Researcher: The target is the bifunctional enzyme AAC/APH, with this sequence: MSKNICRLDGNQIFLSVLRDDEEAVGLYAKWMSDETTCVFIEHAHSVVDITRMPGWVRDHSVMRMGIVLKETDTLIGYCHIDHRTEDMSAWLSINIGEKSVRGKGIGTEVVQILLRYCFMALGVYSVHLDVLETNTPAIKCYEKAGFRISGRYRGHCYYMRNHYDWLHMDILYEEYRQPLEP

The starting minibinder is: RSEREYARFVARGVRRAYDLPDRPEYVRYERDDDVYDAYYMPDDRNGRDIYLYRDRRGRLLLEIRRRR

Predicted complex (target, then binder):
């Protein structure tokens, strides 16, 4: 019997009920560390605050899910939808923590599942996310799904003794319903 | 689950996620001018040390240090 319970189905992956067992919690901690750590791990020192992880796992104010690879039935990341009902909008966060599965279109599939849910089930006007300016693979992934850069938070992210810009990307229902040519 | 039980639970999960030996050591960890009680999880294969501890502000911190 699989430990991973499907909430939103996809092709290569599905989005699951968020697990809280020992294995899953360890993966979340590892991936949170990777998210804040430079890709130059051999030369990096990181300290990650995971104090709120117990509340994070149990927090029902956002729709948080695991990302599960169907081929191996393995947890490979996590994501969430923060539905802001008063604005008719949703905010996404996506972390595909397993590096070995990157480059296979999985990120685009995750985004497409989340967009379908936001627009078709929640009925929002717009979907939003923030991404670090140097995260070119993620930015390209979001652009393939129809997101556009609409804002920049100057110096908003401190990393490796430097400040970097945080990009705001979004997609409107009108654009999702009738995608524009590149 | 108590704070200490949760820290142990997380430490076990972290060992599994990094594919480390089953036995973390509970050590005194000096950082800056402070000393903490920490779970120490050496990763000899990848030349790094992993610490899990609470600081004086009560934050649960996961720290990864590269060995030279």
């Amino acid at each position: 019997m699989s430990k991973n319970i499907c909430r939103l189905d996809g092709n290569q992956i599905f989005l699951s009920v968020l697990r809280d067992d020992e294995e899953a919690v360890g993966l979340y901690a590892k991936w949170m560390s990777d998210e804040t750590t430079c890709v130059f791990i051999e030369h990096a020192h990181s300290v990650v605050d995971i104090t709120r992880m117990p509340g994070w796992v149990r927090d029902h104010s956002v729709m948080r899910m695991g990302i599960v690879l169907k081929e191996t039935d393995t947890l490979i990341g996590y994501c969430h939808i923060d539905h802001r009902t008063e604005d008719m909008s949703a905010w996404l966060s996506i972390n595909i923590g397993e590096k070995s599965v990157r480059g296979k279109g999985i990120g685009t599939e995750v985004v497409q599942i989340l967009l379908r849910y936001c627009f078709m089930a929640l009925g929002v006007y717009s979907v939003h996310l923030d991404v670090l300016e140097t995260n070119t693979p993620a930015i390209k992934c979001y652009e393939k799904a129809g997101f556009r850069i609409s804002g920049r938070y100057r110096g908003h992210c401190y990393y490796m003794r430097n400040h970097y810009d945080w990009l705001h990307m979004d997609i409107l229902y009108e654009e999702y319903r009738q995608p524009l040519e590149p | 689950r108590s704070e200490r039980e949760y820290a142990r639970f997380v430490a076990r999960g972290v060992r599994r996620a990094y594919d480390l030996p089953d036995r973390p050591e509970y050590v005194r960890y000096e950082r800056d001018d402070d000393v903490y009680d920490a779970y120490y999880m050496p990763d000899d294969r990848n030349g790094r040390d992993i610490y899990l501890y609470r600081d004086r502000r009560g934050r649960l911190l996961l720290e990864i240090r590269r060995r030279r």

How does it sit?

Modeller: All structures and outcomes here are computed predictions, with nothing measured. The binder's fourth strand pairs with the target through backbone hydrogen bonds, from L60, L62 and L64's predecessor I64 to target I50, V48 and S46 respectively. Its first helix lies along target D21 to K30 and also reaches M53 and P54.

Researcher: The first candidate combines F9K and R66P. What happens?

Modeller: Binder F9, in the helix, rests against target D21, E22 and V25, while R66, in the fourth strand, hydrogen-bonds to the backbone of target E42. The candidate ranks better and becomes the current lead. K9 hydrogen-bonds to the backbone of target D20, and P66 meets target H43, A44 and H45. Lysine plausibly suits this acidic patch, but either edit could be responsible.

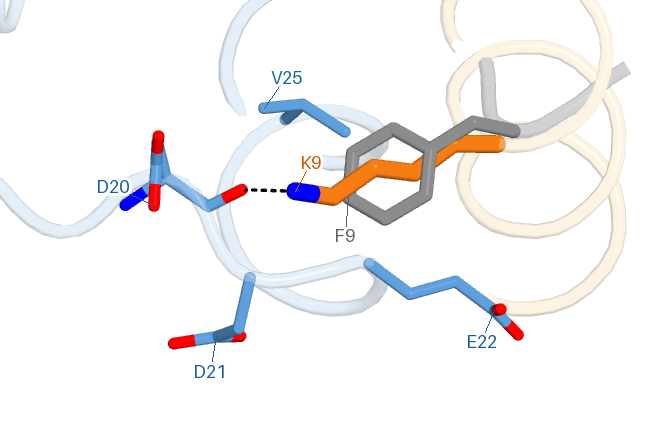
F9K beside target D20, D21, E22 and V25, with the old side chain gray, the new one orange and target residues blue. In every panel, a dashed line is a polar contact in that particular model; the text follows the consensus of the predictions, so the two can differ.

Researcher: What about A17E with P66E?

Modeller: Binder A17 nestles against target G26, L27 and K30, and P66 against the H43 to H45 loop. This ranks far worse, with no reliable placement of the binder. Glutamate may be too bulky for the alanine's niche, though the proline is lost too.

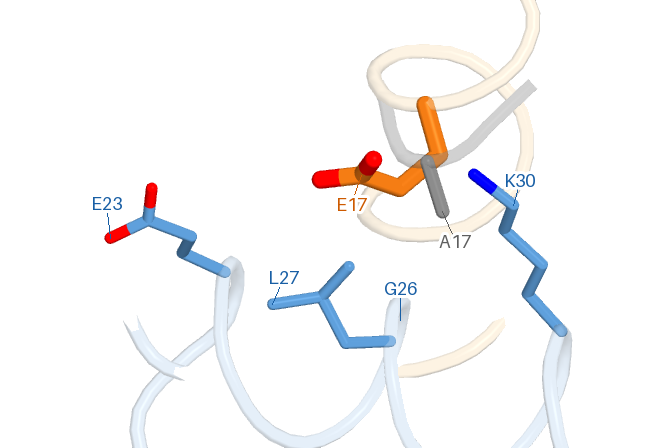
A17E near target E23, G26, L27 and K30.

Researcher: And G58M with R65S?

Modeller: In the fourth strand, G58 grazes target T51 and R65 leans on target H45. The modelled interface deteriorates. M58 adds little contact and S65 hardly reaches H45, so the shorter side chain may be the cost.

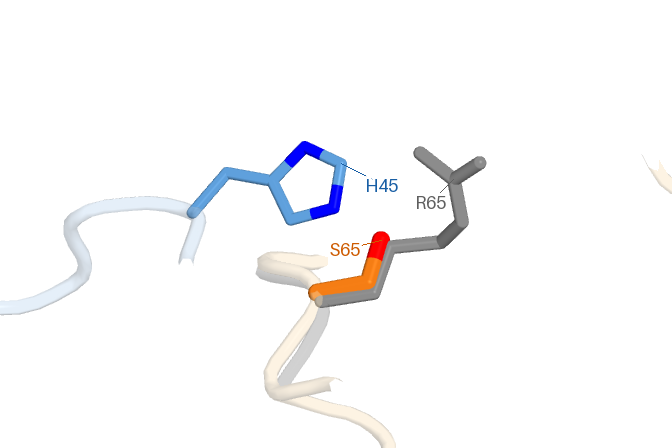
R65S beside target H45.

Researcher: What does I64L do alone?

Modeller: I64 pairs its backbone with target S46. The candidate ranks better, so I64L joins F9K and R66P in the current lead. L64 keeps that pairing. Binder N46 now meets target H43 in place of P66, and binder Y6 gains target M53 while losing a hydrogen bond to P54. Moving the side chain's branch away from the backbone may let the binder settle differently.

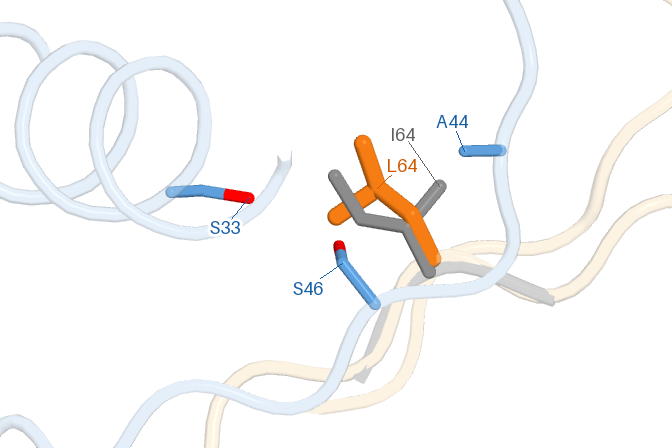
I64L with target S33, A44 and S46.

Researcher: How does V10A fare?

Modeller: V10, in the helix, contacts target M53. The result ranks far worse. A10 only brushes target V25, and binder L62 loses its packing against target V48. Alanine probably leaves a hydrophobic space underfilled.

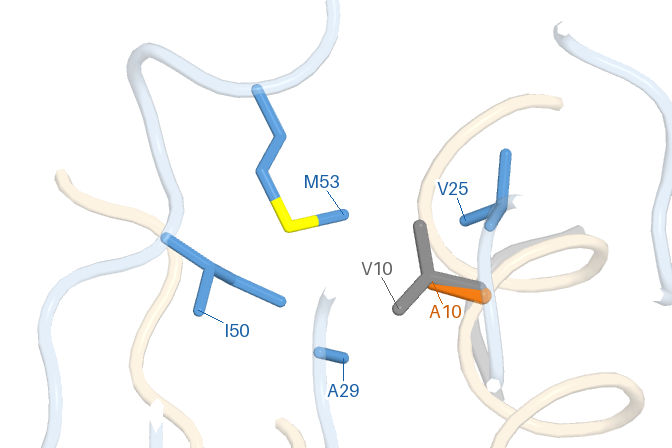
V10A among target V25, A29, I50 and M53.

Researcher: What of R15W with E25R?

Modeller: Neither R15 in the helix nor E25 in the first strand has a lasting target contact. The ranking is about level, and the current lead stays. Both replacements also remain off the interface, which likely explains it, although binder R16 loses contact with target E23.

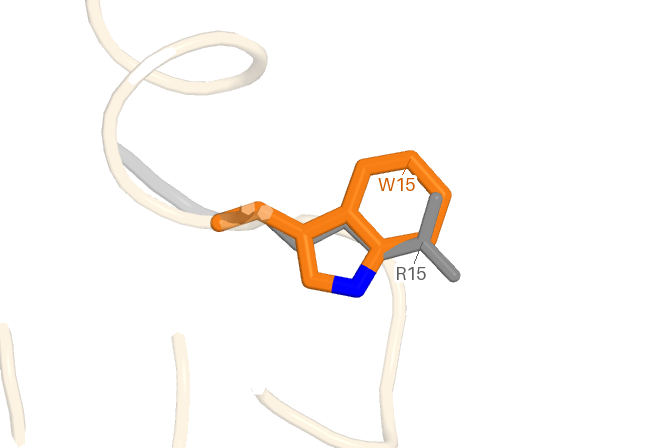
R15W, with no target residue close enough to draw.

Researcher: And E25R paired with E63R?

Modeller: Binder E25 is away from the interface, while E63 hydrogen-bonds to target H45 and lies against H45 and V47. The modelled interface deteriorates sharply. R63 keeps only V47, and binder R65 and P66 lose contacts with the same target loop. Since E25R is tolerated alongside R15W, losing glutamate's bond to the histidine is the likelier cause.

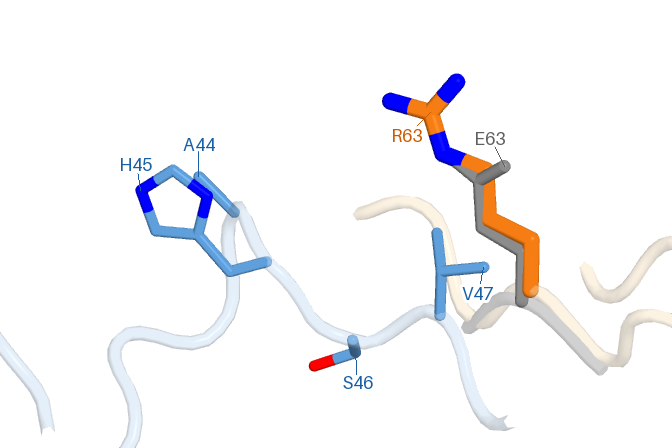
E63R beside target A44, H45, S46 and V47.

Researcher: What follows from R59Q and L62I?

Modeller: Binder R59 touches target D49, and L62 sits against target A29 and V48. This candidate ranks far worse. Q59 still meets D49. I62 keeps the backbone bond to V48, but its side chain shifts to target S33 and I50, and binder E63 loses its bond to H45. Altered branching could disturb the fit, or the positive charge near D49 could matter.

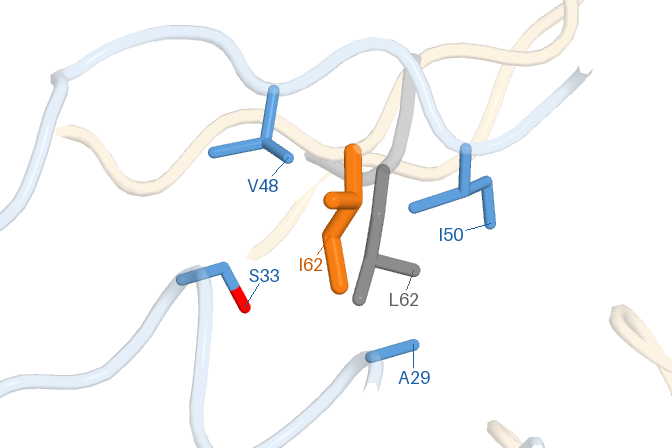
L62I among target A29, S33, V48 and I50.

Researcher: What about G47D?

Modeller: G47, in the binder's third strand, makes no consistent target contact. The ranking is far worse. D47 makes none either, but its neighbor N46 leaves target H43, and binder R16 approaches the like charge of target K3. Glycine may allow a backbone shape that aspartate resists; direct contacts don't explain it.

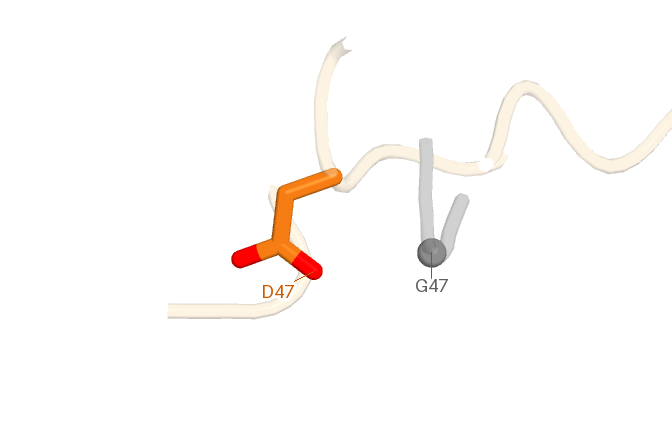
G47D, with no target residue near enough to show.

Researcher: And L52Y together with R65M?

Modeller: L52, in the third strand, skims target I50, while R65 rests on target H45. The modelled interface deteriorates greatly. Y52 makes fuller contact with I50, but M65 leaves the target and binder L60 loses its hydrogen bond to target T51. Crowding by tyrosine or the loss at H45 could each contribute.

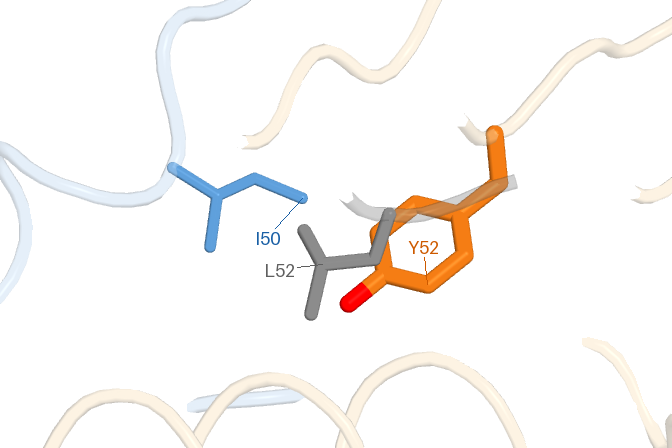
L52Y beside target I50.

Researcher: How do G58A and L60Y compare?

Modeller: Binder G58 lightly touches target T51, and L60 lies against target I50, with backbone hydrogen bonds to I50 and T51. The pair ranks far worse than the current lead. Both replacements preserve those contacts, yet binder L62 loses its packing with V48 and E63 its bond to H45. Added bulk at this end may unsettle the rest of the strand.

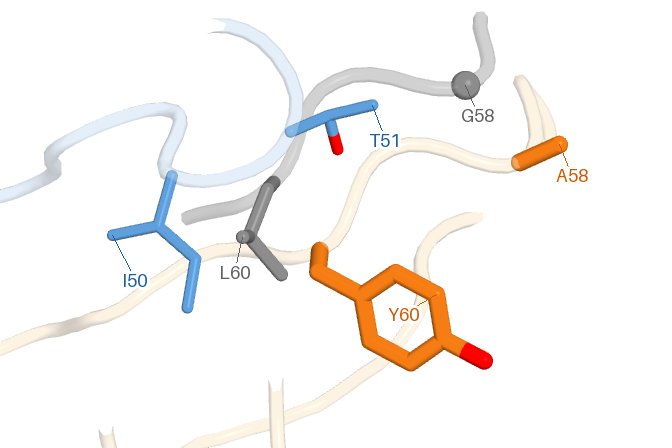
L60Y and G58A with target I50 and T51.

Researcher: What happens with K9F, restoring the starting residue?

Modeller: In the current lead, K9 bonds to the backbone of target D20 and contacts D21, E22 and V25. The reversal ranks far worse. F9 keeps the packing but cannot make that hydrogen bond. This isolates a benefit of lysine, probably its charged, hydrogen-bonding tip among acidic residues.

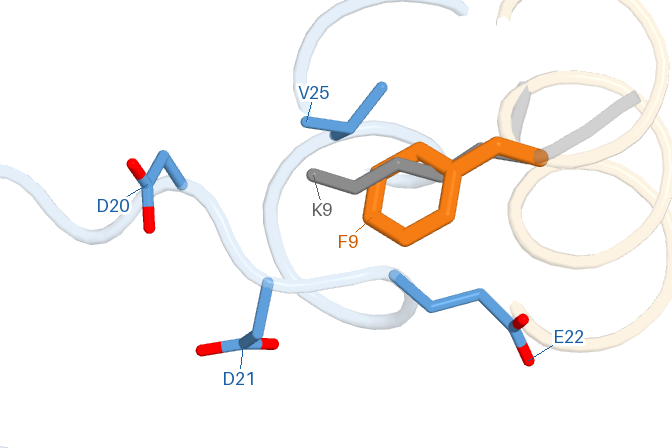
K9F near target D20, D21, E22 and V25.

Researcher: And G13Y with R48N?

Modeller: G13, in the helix, just reaches target E22 and G26, and R48, in the third strand, grazes target H43. The candidate ranks far worse, and the prediction finds no dependable arrangement. A tyrosine ring may wedge the helices apart, though R48N cannot be excluded.

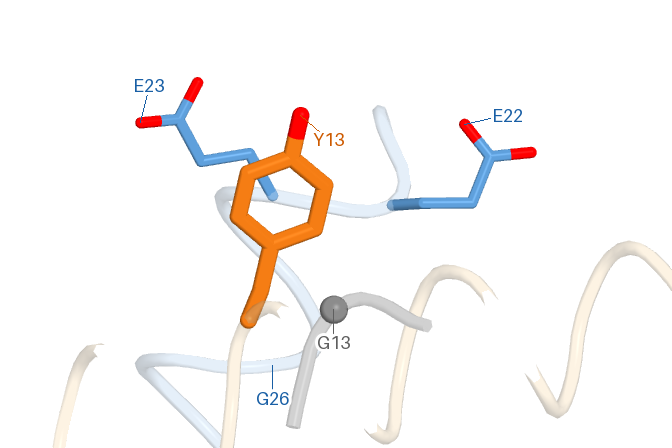
G13Y facing target E22, E23 and G26.

Researcher: What do K9R and R65N give?

Modeller: K9 has its bond to target D20, and R65 its contact with target H45. Here the modelled interface deteriorates badly. R9 only skims the acidic patch, and N65 has no persistent contact. Positive charge alone may be insufficient at position 9, but the edits' effects cannot be separated.

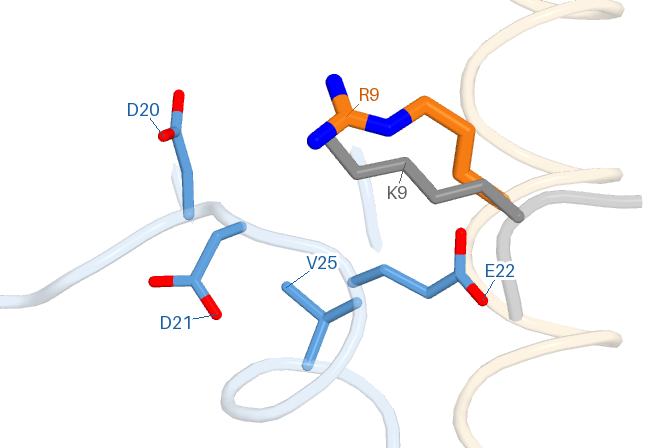
K9R beside target D20, D21, E22 and V25.

Researcher: What about R15W by itself?

Modeller: Binder R15 has no regular partner on the target. The ranking is essentially unchanged, and the edit is not kept. W15 finds no partner either, suggesting this position matters little to the interface.

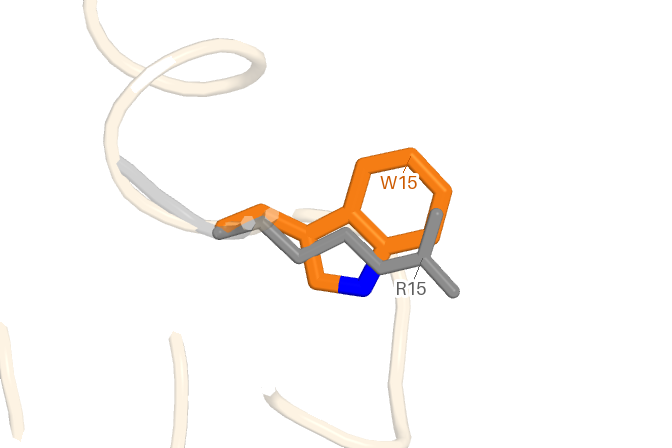
R15W, with no target residue within drawing distance.

Researcher: Which design comes out best overall?

Modeller: The one carrying F9K, I64L and R66P. It ranks far better than the start, with a confidently predicted interface: RSEREYARKVARGVRRAYDLPDRPEYVRYERDDDVYDAYYMPDDRNGRDIYLYRDRRGRLLLELRPRR

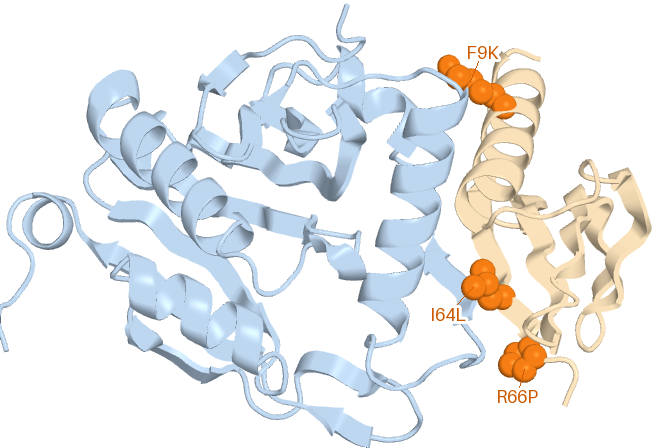
The whole final complex, with the target pale blue, the binder pale orange and side chains that differ from the start as orange spheres.

Researcher: So what does this target want from a binder?

Modeller: The predictions favor a strand paired with target S46 to I50, beside a closely fitted helix. Single edits give the firmest preferences on the binder: lysine over phenylalanine at 9 by the acidic patch, valine over alanine at 10 against target M53, leucine over isoleucine at 64, and glycine over aspartate at 47, despite its lack of direct contact.

Paired edits suggest, less certainly, small residues at binder positions 13 and 17 facing target G26, and leucines at 60 and 62 against target I50, V48 and A29. Around target H45, they favor binder E63, R65 and P66. Position 15 tolerates tryptophan without gain. The changes to avoid appear to be bulk between the helices, tyrosines near target I50, and replacements that give up contact with H45.